User: The target is a KEOPS complex Pcc1-like subunit from Halobacteriales: MSPDGHGDADADAGVAAPADRFPHETVLDLSCDDPEAAALVATSLRQDVSRIDGGRSTAAVAREGTTVQVTIRAADLTALRAGLNTWTSLVDVADRTRRAALD

The starting binder is a nanobody: QVQLVESGGGLVQAGGSLRLSCAASGFTDSIKNMGWYRQAPGKEREFVAAIFSGSNIKYYADSVKGRFTISRDNAKNTVYLQMNSLKPEDTAVYYCAVRLGSSIFNSDDADYWGQGTQVTVSS

In silico complex, binder last:
């Protein structure tokens, strides 16, 4: 049984696939000293994805060798800017925290 | 008395490489975001690459991904742009840029600009 709007107009943008909802994309690259450092950072960032996904932007974390990539997708340019600021800060913190823990 | 001094531009054949440098001086300790923009004749200035804070976080325009690499020597406050697999479309004046704060770069959003260095890629 649906509410009175059972002939809905497909206005539910929040359930669309990320690429359809978030057509704007950019990638942040972090270069680490070695593959173990990159793996630690990537693991930390993947946990952050779970906590902040589902707004007007989303992020995916990948690692290749010593490089960690965060791909940010957003609904519009304003959301992309906000996502870049957020993820730049999170990457910076994860990298600094890893460095402090090793020494 | 902030200064941004670019170097490393020049003439190169398509497929070749150049390395740009930008030395920053006169900044206090509040600025950590440095990058590159470029402007071809008759076009708007466009973002190329940036490196954020002291953690080597990097961001690239789609048109240069995989070909250009930005890096930074924090001890010298110098940013570098390694440009490989150059194409005639890369011909432009390249500007070093500094952005205060954590906002993303766009073509007109830098707080300080260098004087620019010419890169010419011949076919």

How does it sit on the target?

Reply: The prediction cannot place it reliably, so its contacts are unknown. All structures and effects on binding here are computed, not measured in a laboratory. Numbering runs sequentially along each chain rather than following an antibody scheme. Each candidate is built on the current lead, the best design so far, and compared with it.

User: What would you anticipate from F52→G with S53→T, at two CDR2 positions whose contacts are unknown?

Reply: A predicted decline, and the binder still has no reliable placement. Losing an aromatic ring and loosening the backbone may be costly, but the two edits cannot be separated.

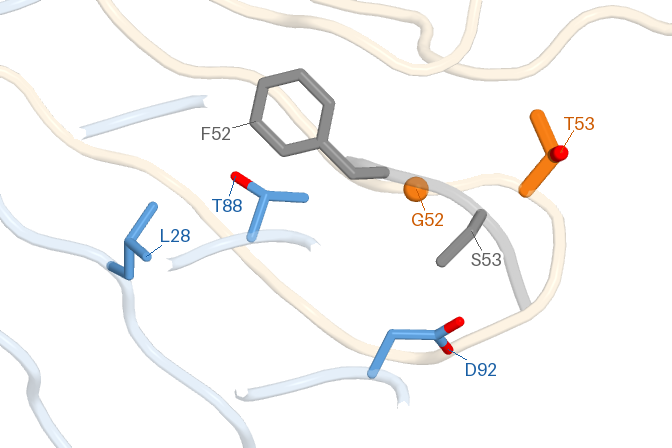
F52→G and S53→T near target L28, T88 and D92, with old side chains gray, new ones orange and target residues blue. Here and below, any dashes link polar atoms that lie close in one sampled model; some don't hold up in repeat predictions, and the text doesn't count them.

User: Does Y59→E, at another CDR2 residue without known partners, weaken or strengthen the grip?

Reply: It weakens the predicted grip. A broad ring gives way to a negative charge, perhaps unwelcome on an acidic target, though the pose is too uncertain to tell.

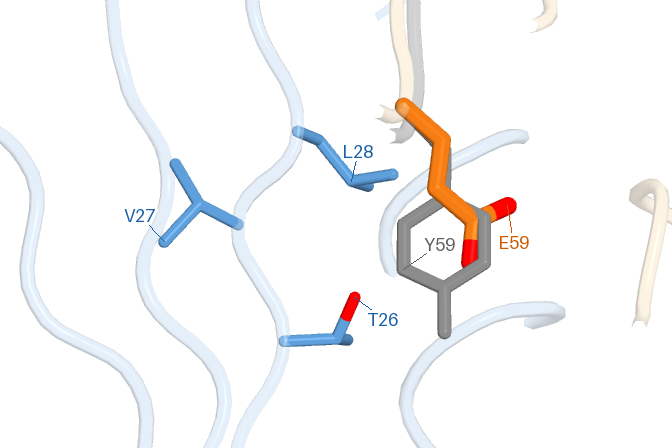
Y59→E with target T26, V27 and L28.

User: Any binding benefit from I57→L with Y59→D? Neither CDR2 residue has established contacts.

Reply: None, the pair is a predicted liability. Placement stays unresolved. An acid at 59 again accompanies a decline, although the leucine may contribute.

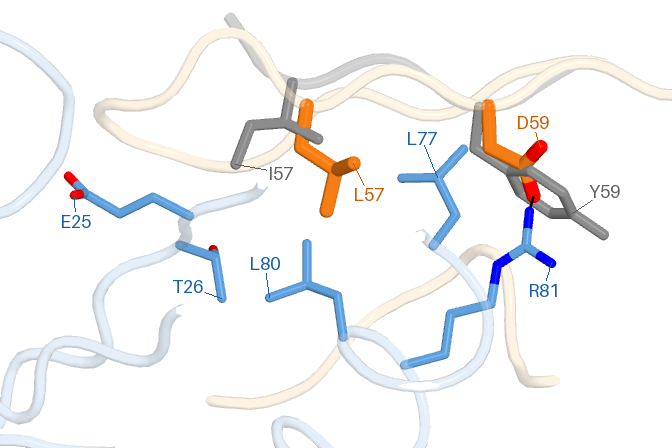
I57→L and Y59→D with target E25, T26, L77, L80 and R81, the old binder overlaid on the new pose.

User: What would you expect from F52→A alone, with that ring's partners still unknown?

Reply: A decline in predicted binding. No dependable pose emerges, but both candidates with a tiny residue at 52 fare worse, suggesting that some bulk is useful there.

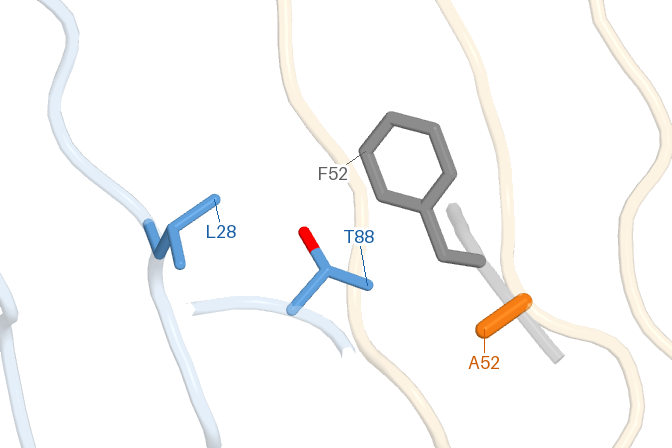
F52→A with target L28 and T88.

User: S103 in CDR3 has no known contacts either. Does S103→D loosen or tighten the grip?

Reply: Neither, the predicted grip is essentially unchanged. The aspartate only grazes target R81 and N85, probably too lightly for its charge to help. The starting design remains the current lead.

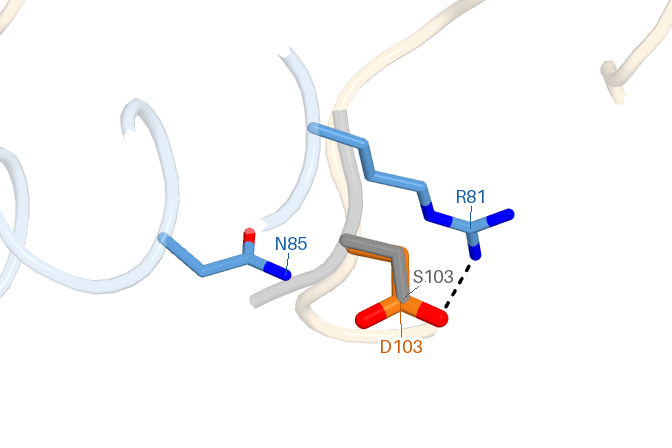
S103→D with target R81 and N85.

User: Is anything gained from F105→Y, at a CDR3 ring whose position is also unresolved?

Reply: Yes, a predicted benefit, and this becomes the current lead. The tyrosine rests against R81 and L84 on a target helix. It keeps a ring for hydrophobic contact, while its hydroxyl may suit a partly polar environment.

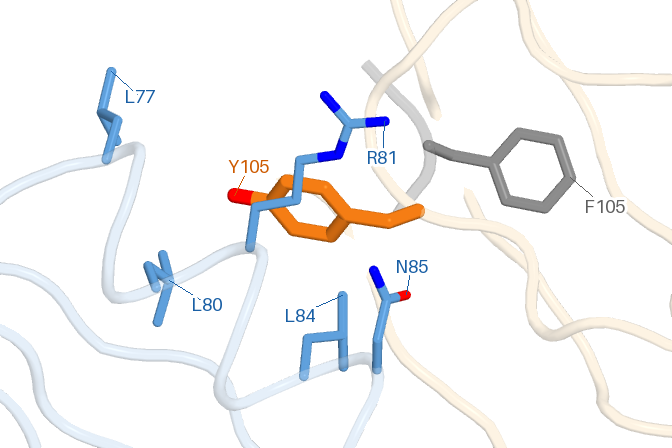
F105→Y with target L77, L80, R81, L84 and N85.

User: In this lead, binder F52 lies against target T88 and D92, while S103 brushes N85 and T88. What would you anticipate from F52→I with S103→V?

Reply: A predicted improvement, so both carry forward. I52 keeps the T88 contact. V103 nestles against L84, N85 and T88, and hydrogen-bonds to N85 through its backbone. Binder S102 also bonds to N85, although S55 loses its bond to target D95 and binder R99 approaches the like-charged R81. Fuller coverage of the helix is a plausible reason, but neither edit is tested alone.

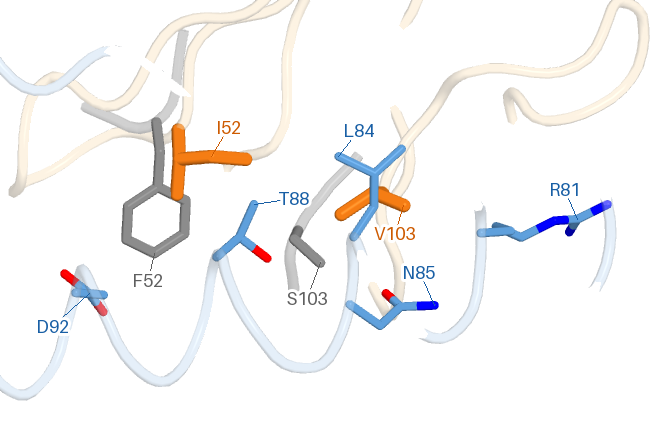
S103→V and F52→I with target R81, L84, N85, T88 and D92.

User: S55 in CDR2 hydrogen-bonds to target D92 and sits against D92 and D95. Does S55→W weaken or strengthen binding?

Reply: It greatly weakens predicted binding. Tryptophan finds no lasting contact, and binder I57 leaves T88, though N56 now meets target L30. A small hydroxyl probably fits beside these acids where a bulky ring cannot.

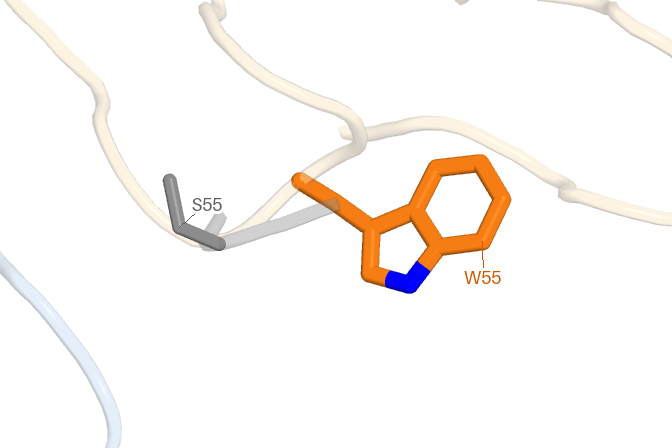
S55→W, with the old binder overlaid on the new pose.

User: Any benefit from S102→G in CDR3, where the serine hydrogen-bonds to target N85?

Reply: Yes, a predicted gain, and it joins the current lead. Glycine merely skims N85, so the contacts do not explain the result. Its backbone freedom may let the loop settle more comfortably.

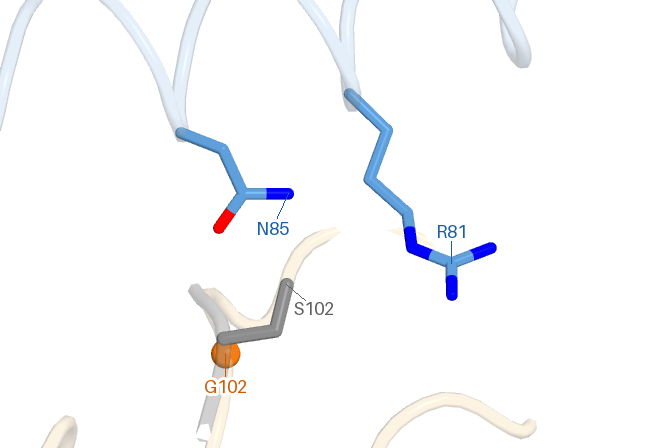
S102→G with target R81 and N85.

User: Binder V103 contacts L84, N85 and T88, with a backbone bond to N85, and Y105 now contacts L77, L80 and L84. What would you expect from V103→L with Y105→F?

Reply: A large predicted decline. L103 keeps the same neighbours but loses the bond, and F105 meets L80, R81 and L84. At the target's strand, binder Y60 gains backbone bonds to T26 and V27, but I57 leaves L28, Y59 leaves T26, and D62 nears the like-charged E25. The longer side chain or the missing hydroxyl may shift the whole binder.

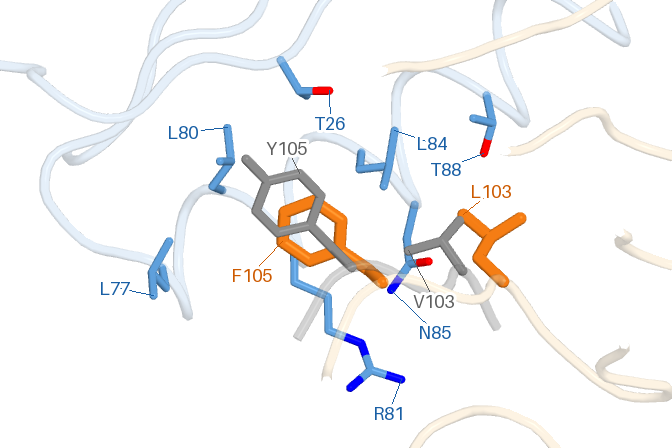
V103→L and Y105→F with target T26, L77, L80, R81, L84, N85 and T88.

User: Neither G54 in CDR2 nor I104 in CDR3 holds a consistent target contact. Does G54→S with I104→L loosen or tighten the grip?

Reply: It tightens the predicted grip considerably, and both enter the current lead. S54 only grazes target D92 and R96, and L104 makes no stable contact. However, binder S53 now sits against D92 and hydrogen-bonds to it, while S55 bonds to D95. The gain may come indirectly from a better arranged CDR2, though either edit could be responsible.

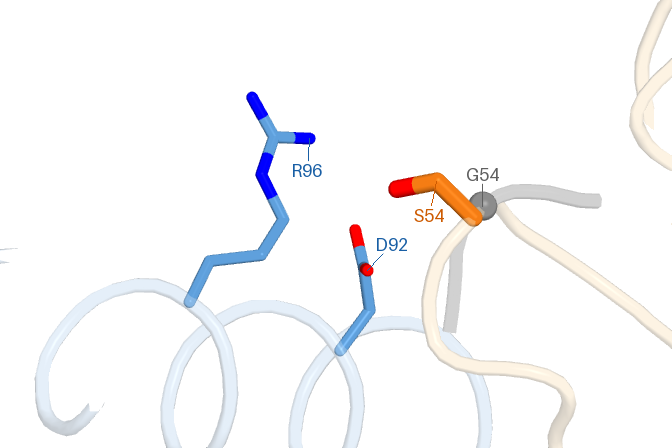
G54→S with target D92 and R96.

User: Is anything gained from V103→Q with Y105→M? The valine covers target L84, N85 and T88, and the tyrosine L80 and L84.

Reply: No, they are a predicted liability. Q103 keeps L84 and N85 and adds a backbone bond to R81, but gives up T88. M105 reaches L77, L80, R81 and L84. These flexible chains may fit less snugly than a compact branch and a rigid ring, despite touching more residues.

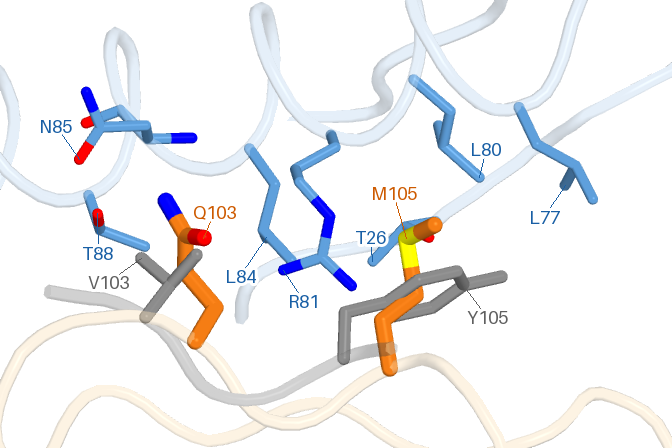
V103→Q and Y105→M with target T26, L77, L80, R81, L84, N85 and T88.

User: Binder Y59 lies across target T26, L28 and L84, while N106 in CDR3 brushes R81. What would you anticipate from Y59→G with N106→D?

Reply: A steep predicted decline, and the binder can no longer be placed reliably. The tyrosine spans strand and helix, so removing it is the likelier cause, although the aspartate may share the blame.

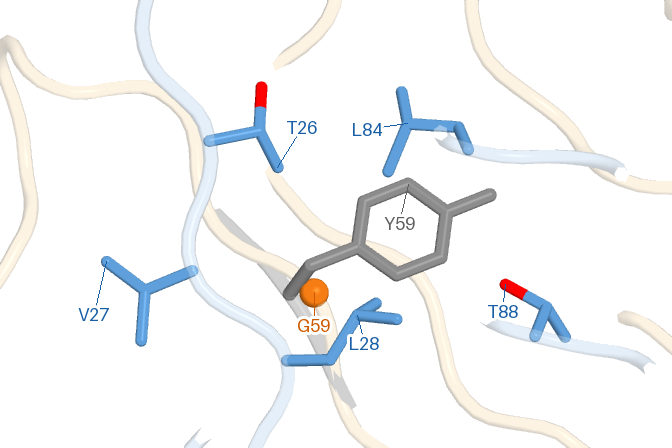
Y59→G with target T26, V27, L28, L84 and T88.

User: Does V103→S with A110→I weaken or strengthen binding? V103 covers L84, N85 and T88, while A110 in CDR3 has no regular partner.

Reply: It weakens predicted binding sharply. S103 hydrogen-bonds to N85 through side chain and backbone but loses the packing, and I110 finds no partner. Salt bridges from binder K65 to E25 and D109 to R81 disappear, as does the close approach of R99 to R81. Polar bonds seem a poor substitute for valine's fit, though I110 could also disturb the loop.

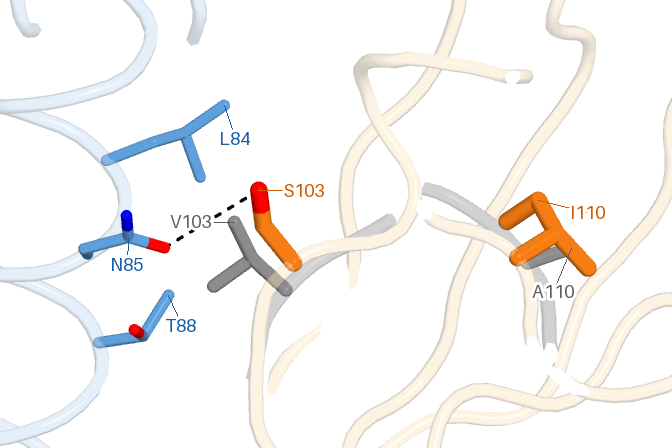
V103→S and A110→I with target L84, N85 and T88.

User: Any benefit from I57→N with N106→Y? Binder I57 sits among target L28, T88, V91 and D92, and N106 lightly touches R81.

Reply: None, the predicted loss is large and the pose becomes unreliable. Asparagine probably suits the hydrophobic patch around L28 and V91 poorly, but crowding by the new tyrosine is also possible.

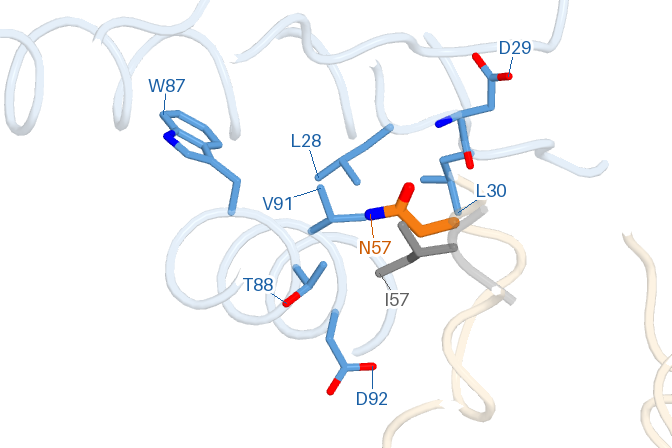
I57→N with target L28, D29, L30, W87, T88, V91 and D92.

User: In CDR3, Y105 rests on target L80 and L84, and D109 forms a salt bridge with R81. What would you expect from Y105→D with D109→T?

Reply: A large decline in predicted binding. D105 takes over the salt bridge and binder S107 bonds to R81, which T109 only grazes. The leucines lose their ring, and CDR2 loses the bonds from S53 to D92 and S55 to D95. Moving the charge apparently cannot make up for those losses.

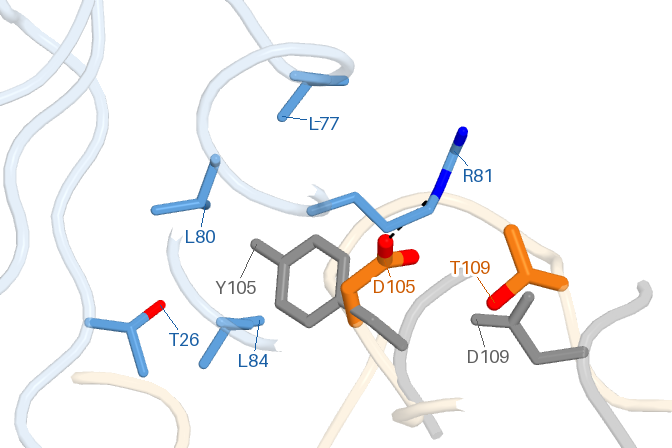
Y105→D and D109→T with target T26, L77, L80, R81 and L84.

User: Binder S53 sits against target D92 and hydrogen-bonds to it. Does S53→R loosen or tighten the grip?

Reply: It loosens the predicted grip greatly. Despite its opposite charge, arginine forms no lasting contact. Binder S54 picks up a bond to D92, but S55 loses D95. The long side chain probably cannot fit where serine does.

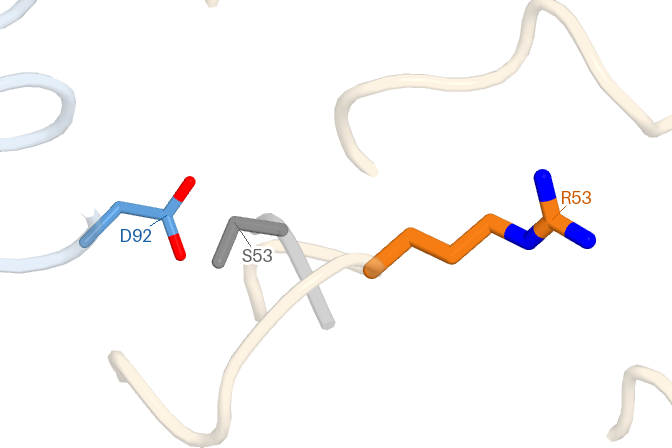
S53→R with target D92.

User: Is anything gained from Y59→P with R99→S? Binder Y59 contacts T26, L28 and L84, and R99 in CDR3 sits near the target's positive R81.

Reply: No, they are a severe predicted liability, leaving no dependable pose. Proline removes the ring and may distort the backbone beside the target's strand. That could mask any relief from removing the repulsion, so the effect of R99→S itself is unknown.

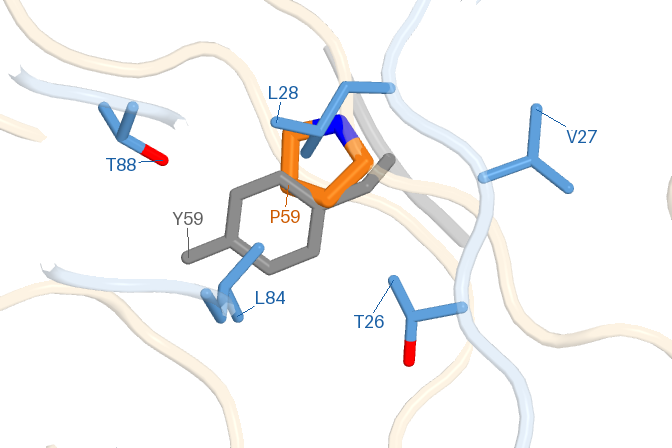
Y59→P with target T26, V27, L28, L84 and T88.

User: Which design comes out best overall?

Reply: The one carrying F52→I, G54→S, S102→G, S103→V, I104→L and F105→Y. It has a confidently modelled interface and far better predicted binding than the start.

Its sequence is: QVQLVESGGGLVQAGGSLRLSCAASGFTDSIKNMGWYRQAPGKEREFVAAIISSSNIKYYADSVKGRFTISRDNAKNTVYLQMNSLKPEDTAVYYCAVRLGGVLYNSDDADYWGQGTQVTVSS

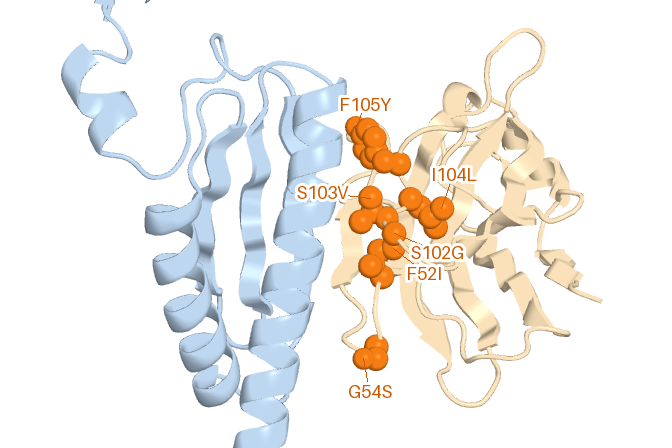
The final complex, with the target pale blue, the binder pale orange and side chains that differ from the start as orange spheres.

User: What does this target want from a binder?

Reply: The predictions favor hydrophobic coverage of its strand and neighbouring helix. Binder I57 supplies a branched side chain against L28, T88 and V91, and Y59 a ring across T26, L28 and L84, while K58 between them pairs backbone to backbone with target D29. From CDR3, compact V103 fits against L84, N85 and T88, and Y105 covers L80 and L84, with tyrosine preferred to phenylalanine. Glycine is favored over serine at 102.

Around that core, the predictions favor small hydroxyl side chains at binder 53 and 55 for target D92 and D95. The best design also has salt bridges from framework K65 to target E25 and from D109 to R81.

They argue against bulk at 53 or 55, a tiny residue at 52, and losing the ring at 59. Polar replacements at 57 or 105 and departures from valine at 103 also fare poorly, though that evidence comes from paired edits. An extra hydrogen bond or an opposite charge does not appear worth disturbing the fit.